The target was a phosphate ABC transporter substrate-binding protein from Betaproteobacteria.

Target sequence: MLKLLPVLFTLAWTGGSASAANAAEIHLVAARGGQIENLTIDEAEQLYLGRKTTLSNGTPVKLVDLPAGTARDRLYLLLTGKNPIQTRAYWSRQVFTGRALPPREAESQQQARDWLATTPDAIGYLPADVTDSRLRILLRLP

Starting minibinder: MSKIERIIKDIHERYKDNPEIQDHVKKLRILVGPGLTQQDIKDLAKEYMGKEDYKKVIKVVKKYE

Predicted starting complex, target first:
Amino acid sequence: MLKLLPVLFTLAWTGGSASAANAAEIHLVAARGGQIENLTIDEAEQLYLGRKTTLSNGTPVKLVDLPAGTARDRLYLLLTGKNPIQTRAYWSRQVFTGRALPPREAESQQQARDWLATTPDAIGYLPADVTDSRLRILLRLP
Amino acid sequence: MSKIERIIKDIHERYKDNPEIQDHVKKLRILVGPGLTQQDIKDLAKEYMGKEDYKKVIKVVKKYE
């Protein structure tokens, strides 16, 4: 008496394992109707370190920072490799040597979103789980 | 107004006629957003100011300790 058990492995893995390994934490964003449609990771790093104020094509950029918190810490770590202490020390030196200014800090995430949506040459960032139809995603980090 | 902003304001108002201190205050204000600490104010004064102006700044900062 042979019972043929169907060799049906219930493969509920269509997509599950991929999402766990590579979920983005931070999105770099700009106004959907604005001047900025593309951004490389190298351009973003140079901008957020104050090494450049323009894109490679010469487009001027205004940078937005979120208030102190987890999203800002993750942005600087993922983009520049700096923890919060290192980031603060970096900006202190840039300012006191006259080399660069830090990004403009918004008072809240909502203010940052509103600035970005209404400023065609601005770049900022948001937690990846935040959606705003006024903004386009330029980069996903990691 | 945060404690850091109160310290910076006090330095600004006390030493309005001191150009080195006023230039220093301008730079400190820029660093509030990046997360300037009270220890940073002391360290930056030590690194970037002359000895007499450093003493003036530190005296103000210590009022808030």

All structures and binding outcomes described here were predicted by a computational model, and none was measured in an assay.

## Trial 1: G35->E and Y48->W

The binder substitutions G35->E, in the loop between helices 2 and 3, and Y48->W, in helix 3, were predicted to be severely damaging. In the starting design, G35 had only grazed target R88, while Y48 rested against target F96. The variant could not be placed reliably, so its contacts were unknown. The larger indole may have fitted poorly beside F96, or the loop may have needed glycine's flexibility. The starting design remained the incumbent.

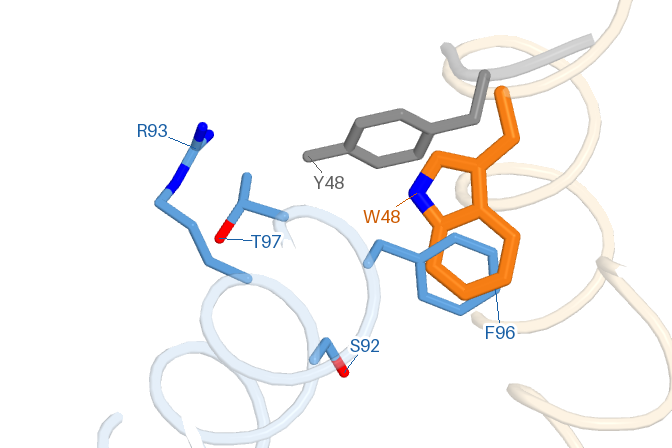
Y48->W is laid onto the earlier pose, with the old side chain in gray, the new one in orange and target S92, R93, F96 and T97 in blue. Throughout, dashed lines are the polar contacts of just the one model drawn; the text follows the consensus of the predictions, so the two can differ.

## Trial 2: D40->T and L44->A

With D40->T and L44->A in binder helix 3, predicted affinity fell sharply. D40 had formed a salt bridge with target R88, and L44 had lain against target S92 and F96. No dependable binding mode emerged. Threonine lacks the charge and alanine lacks leucine's reach, so either change could have loosened the helix's hold.

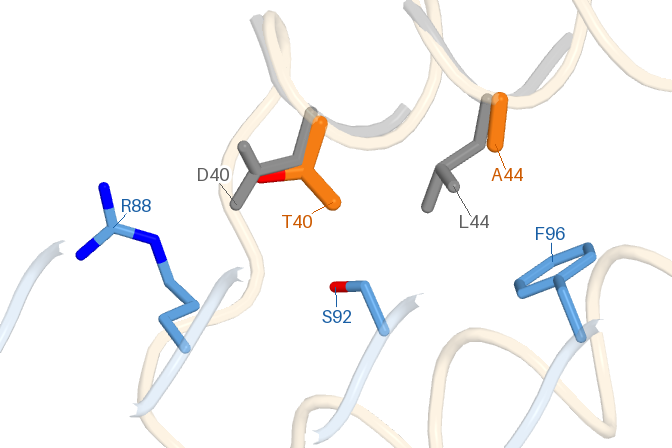
L44->A and D40->T are superimposed on the earlier pose beside target R88, S92 and F96.

## Trial 3: G35->D and E47->Q

Combining G35->D in the loop with E47->Q in helix 3 gave what was expected to be a much weaker binder. Position 47 had no stable target contact in either form. The D35 backbone gained a hydrogen bond to target R88, and binder K27 gained one to the backbone of target F96. However, binder L31 and P34 both lost target W91, and the binder's G33 backbone lost its hydrogen bond to target R72. The loop seems to have shifted, giving up more than the new bonds repaid.

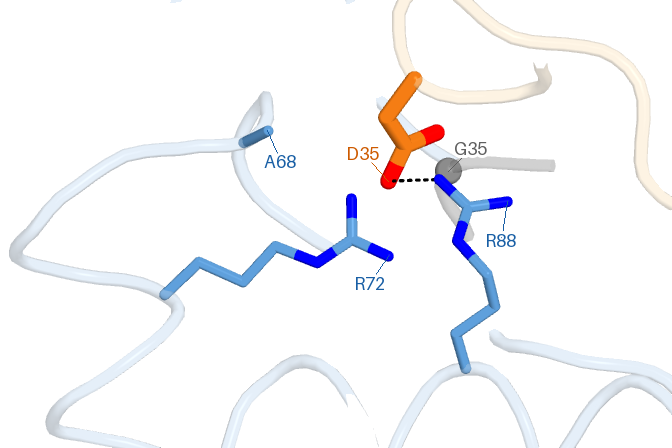
G35->D is shown with target A68, R72 and R88.

## Trial 4: I30->Y and P34->D

The predicted effect of I30->Y in binder helix 2 and P34->D in the loop was strongly negative. I30 had sat against target V95, L101 and P102, and P34 against target W91 and P102. The variant's position on the target was uncertain. A carboxylate would be costly to bury on this largely nonpolar surface, although the bulkier tyrosine could also have interfered.

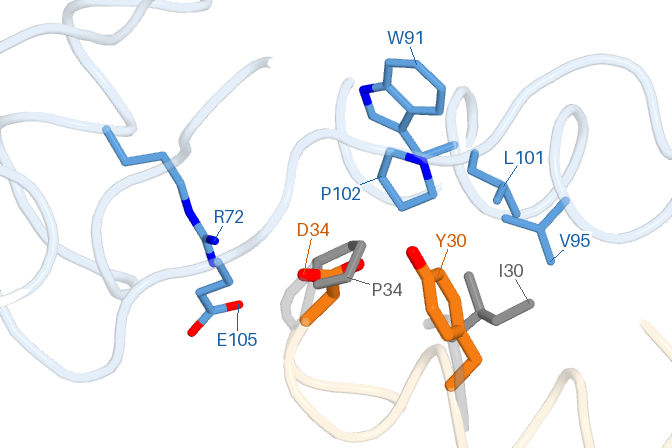
I30->Y and P34->D appear among target R72, W91, V95, L101, P102 and E105.

## Trial 5: L44->W and Y48->I

Predicted affinity dropped steeply when binder helix 3 received L44->W and Y48->I. Both original residues had touched target F96, with L44 also reaching target S92. The replacements were hydrophobic too, yet no convincing complex resulted. This suggested that side-chain shape mattered around F96, beyond the mere supply of nonpolar surface.

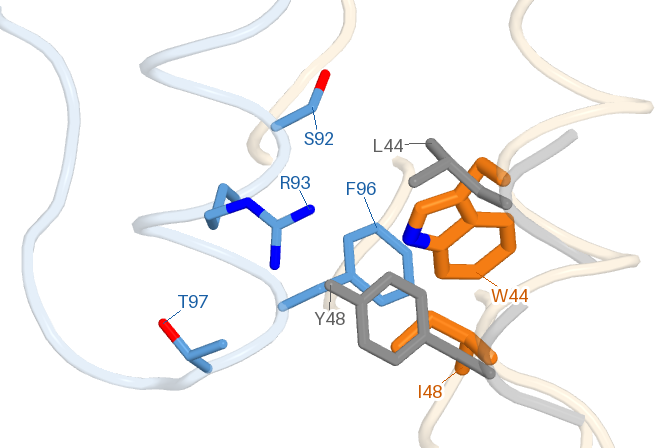
L44->W and Y48->I are overlaid on the earlier pose near target S92, R93, F96 and T97.

## Trial 6: I30->T and P34->D

Pairing I30->T with P34->D in the binder was predicted to be highly damaging. The new contacts could not be established, but threonine would offer target V95, L101 and P102 less nonpolar surface than isoleucine had. Aspartate at 34, where proline had met target W91, was the common suspect with trial 4, though it was never tested apart from a change at 30.

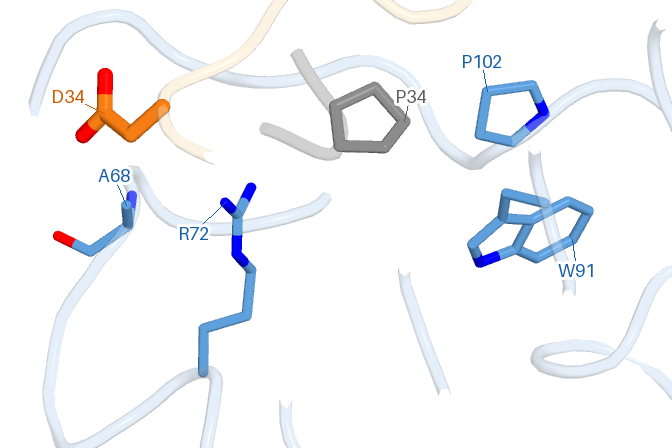
P34->D is set onto the earlier pose with target A68, R72, W91 and P102.

## Trial 7: K27->L and G35->Y

The variant carrying K27->L in helix 2 and G35->Y in the loop was expected to be a far weaker binder. K27 had leaned on target V95 and F96, probably through its long aliphatic stem, while G35 had only skimmed target R88. Branched leucine might not have reproduced that fit, but without a trustworthy complex the cause stayed open.

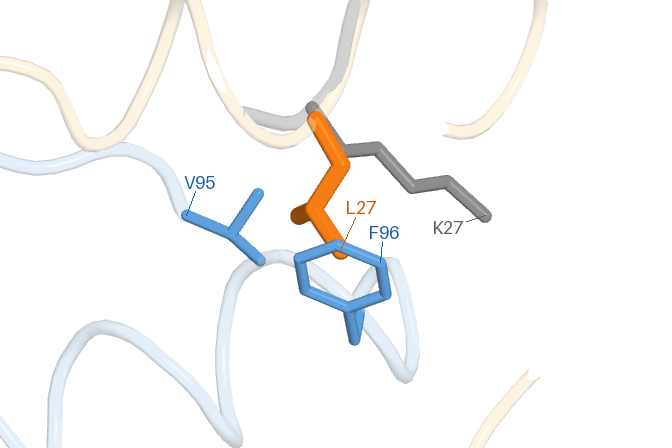
K27->L is mapped onto the earlier pose next to target V95 and F96.

## Trial 8: K9->N and P34->Q

K9->N in binder helix 1 and P34->Q in the loop were together predicted to be advantageous, and the variant became the incumbent. Position 9 made no persistent target contact before or after. Q34 lay against target W91 and P102 just as proline had, so the contacts did not explain the gain. Glutamine may have relaxed the loop while offering a neutral side chain that could lie along the indole, but an indirect contribution from N9 could not be excluded.

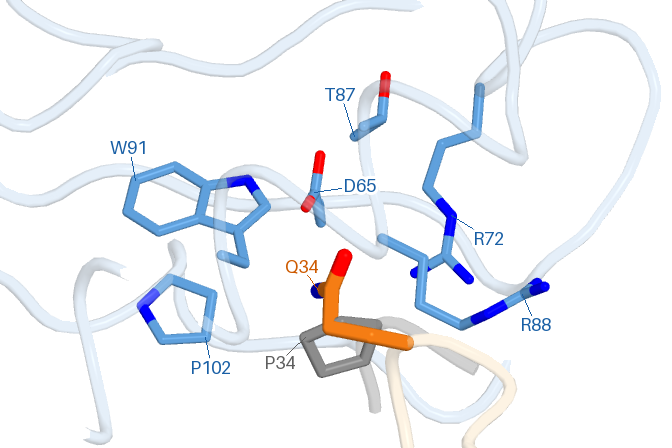
P34->Q is shown amid target D65, R72, T87, R88, W91 and P102.

## Trial 9: T37->W and L44->I

On the new incumbent, T37->W in the loop and L44->I in helix 3 had a large negative predicted effect. Binder position 37 only brushed target R88, whether as threonine or tryptophan. I44 kept leucine's contact with target F96 but lost target S92. Branching closer to the backbone may have spoiled that fit, while the tryptophan added bulk with no evident return.

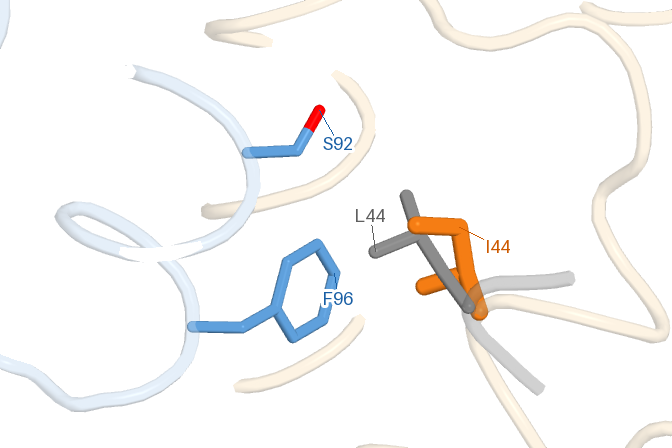
L44->I is drawn beside target S92 and F96.

## Trial 10: L31->Q and G35->N

L31->Q in binder helix 2, together with G35->N in the loop, lowered predicted affinity greatly. L31 had occupied the middle of the interface, against target W91, S92, V95 and F96, whereas G35 had scarcely reached target R88. The variant found no well-defined placement. A polar amide in that hydrophobic center was the likelier problem, though the loss of glycine may have contributed.

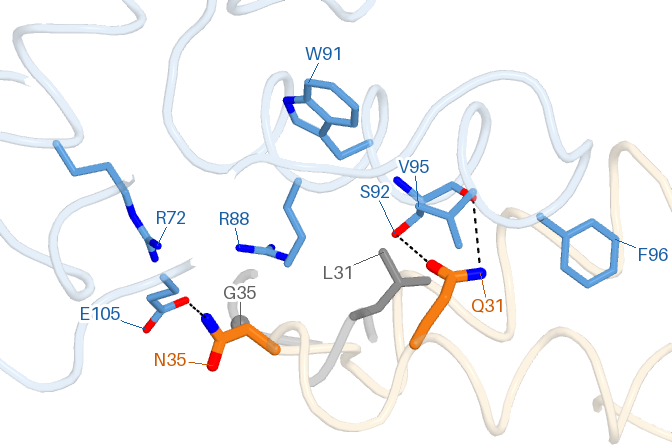
L31->Q and G35->N appear with target R72, R88, W91, S92, V95, F96 and E105.

## Trial 11: Q34->F and E65->N

With Q34->F in the loop and E65->N at the binder's C-terminus, predicted affinity rose, and both were carried forward alongside N9. F34 retained target W91 and P102, extended to target R72, Y76, T87 and R88, and hydrogen-bonded to R88 through its backbone. Binder I30 lost touch with target L101. The phenyl ring appeared to fill a pocket of aromatic rings and arginine stems more completely than glutamine had. Position 65 made no lasting target contact in either form, so F34 was the more plausible source of the gain, although it was not tested alone.

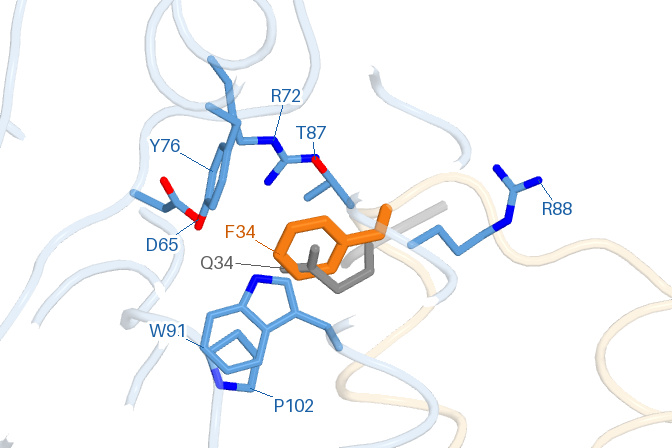
Q34->F is shown among target D65, R72, Y76, T87, R88, W91 and P102.

## Trial 12: L31->N and F34->W

Introducing L31->N and F34->W into this incumbent was predicted to be very damaging. N31 hydrogen-bonded to the backbone of target S92 and touched S92 and V95, but gave up leucine's contacts with target W91 and F96. W34 kept only target W91 and P102. Although binder H24 picked up target F96, binder K27, I30 and G33 lost their links to target V95, P102 and R72, respectively. The indole may have been too large for the pocket, and asparagine was probably a poor partner for the aromatic patch.

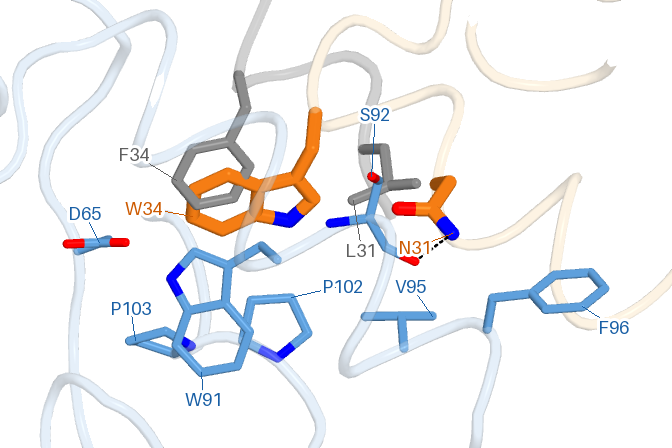
F34->W and L31->N are drawn with target D65, W91, S92, V95, F96, P102 and P103.

## Trial 13: L31->Q and D40->Q

A much weaker binder was expected from L31->Q combined with D40->Q. In the incumbent, L31 covered target W91, S92 and F96, and D40 paired with target R88. The variant's orientation was unresolved, but the glutamines would have made the first site polar and removed the charge from the second. Either could account for the decline.

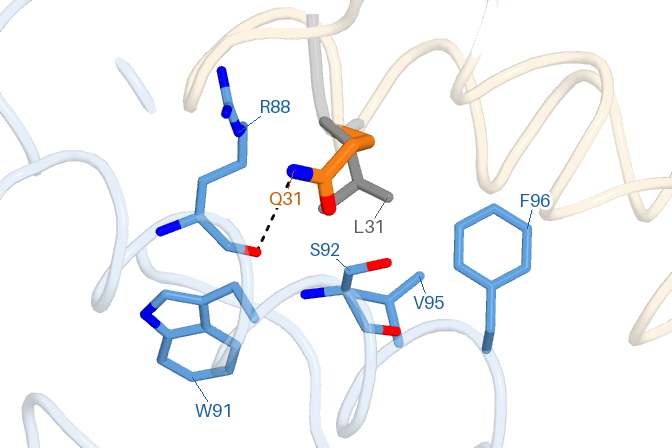
L31->Q appears alongside target R88, W91, S92, V95 and F96.

## Trial 14: G33->K and G35->Y

The binder loop substitutions G33->K and G35->Y were predicted to be tolerated, with little net change, and the incumbent was retained. Both positions kept the backbone hydrogen bonds that the incumbent's glycines made, 33 to target R72 and 35 to target R88. K33 also lay along target R72, P102 and E105, forming a salt bridge with E105 and a hydrogen bond to the backbone of target P103. Y35 met target A68, D73 and P84, and hydrogen-bonded to D73 and the backbone of target G69.

Meanwhile, binder F34 lost target Y76. That loss, or the cost of ordering and desolvating the new side chains, may have cancelled the additions. Tyrosine at 35, also present in trial 7, could evidently be accommodated in this setting.

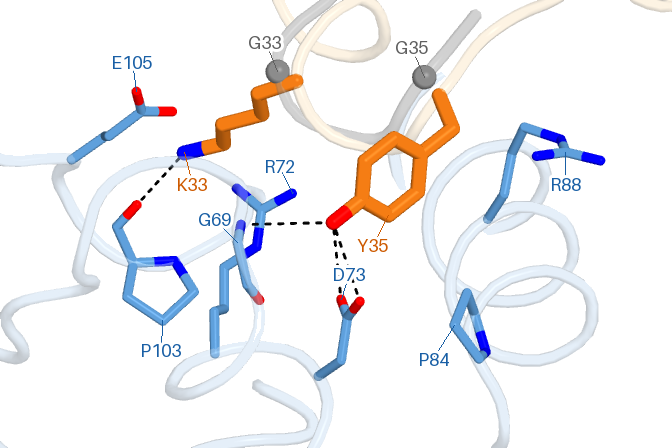
G33->K and G35->Y are shown with target G69, R72, D73, P84, R88, P103 and E105.

## Trial 15: L31->F and Y48->D

Predicted affinity fell heavily with L31->F in binder helix 2 and Y48->D in helix 3. Both original side chains had bordered target F96, and L31 had also met target W91 and S92. The modelled complex was too uncertain to interpret. Phenylalanine might have crowded the space that leucine fitted, while aspartate would have put a charge where an aromatic ring had been.

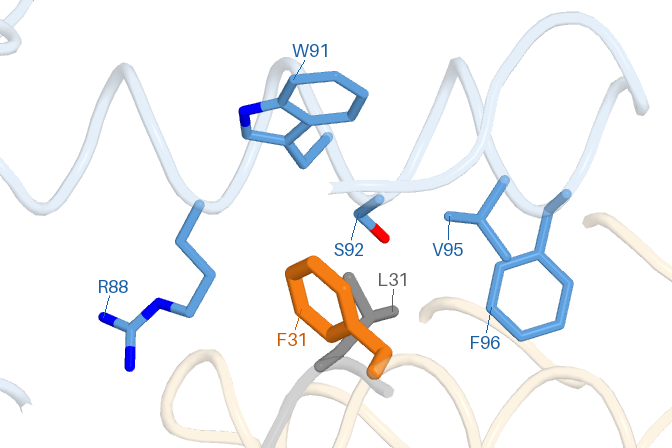
L31->F is drawn near target R88, W91, S92, V95 and F96.

## Trial 16: G35->E and Y48->D

For G35->E and Y48->D in the binder, the predicted effect was markedly negative. E35 preserved the backbone hydrogen bond to target R88 and D48 still touched target F96, though binder L44 lost target S92. These modest changes did not fully explain so large a decline. A short carboxylate was probably a poor replacement for tyrosine against F96, and every variant with an acidic residue at 35 had also fared badly.

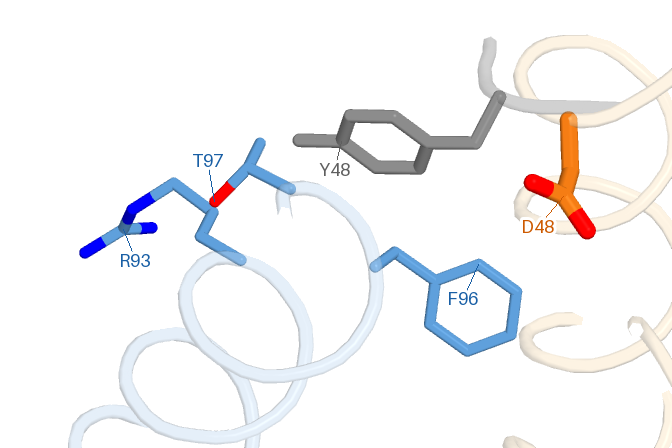
Y48->D is shown next to target R93, F96 and T97.

## The resulting design

The best design overall came from trial 11 and differed from the start by K9->N, P34->F and E65->N. It was expected to be a far stronger binder than the starting design, and its interface was modelled with confidence.

Final sequence: MSKIERIINDIHERYKDNPEIQDHVKKLRILVGFGLTQQDIKDLAKEYMGKEDYKKVIKVVKKYN

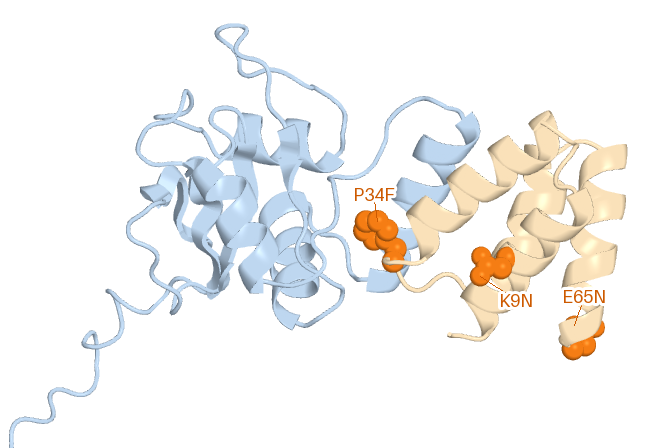
The whole final complex shows the target in pale blue and the binder in pale orange, with side chains that differ from the start as orange spheres.

## What the target wants from a binder

Because substitutions always came in pairs, preferences at single positions remained inferences. The predictions favored a closely fitted nonpolar surface over target W91 and F96. Leucines at binder positions 31 and 44 and tyrosine at 48 supplied it, with binder K27, L28 and M49 also surrounding F96 and binder I30 resting on target P102. In the binder loop, they favored phenylalanine at 34, reaching into the pocket around target Y76 and W91.

Around this core, the favored design held target R88 through a salt bridge from binder D40 and backbone hydrogen bonds from F34 and G35, and held target R72 through the backbone of binder G33. Glycine sufficed at 33 and 35, where extra side-chain contacts brought no predicted gain.

The predictions argued against variants with polar or bulkier residues at binder position 31, aspartate or tryptophan at 34, acidic residues at 35, a neutral residue at 40, or reshaped side chains at 44 and 48.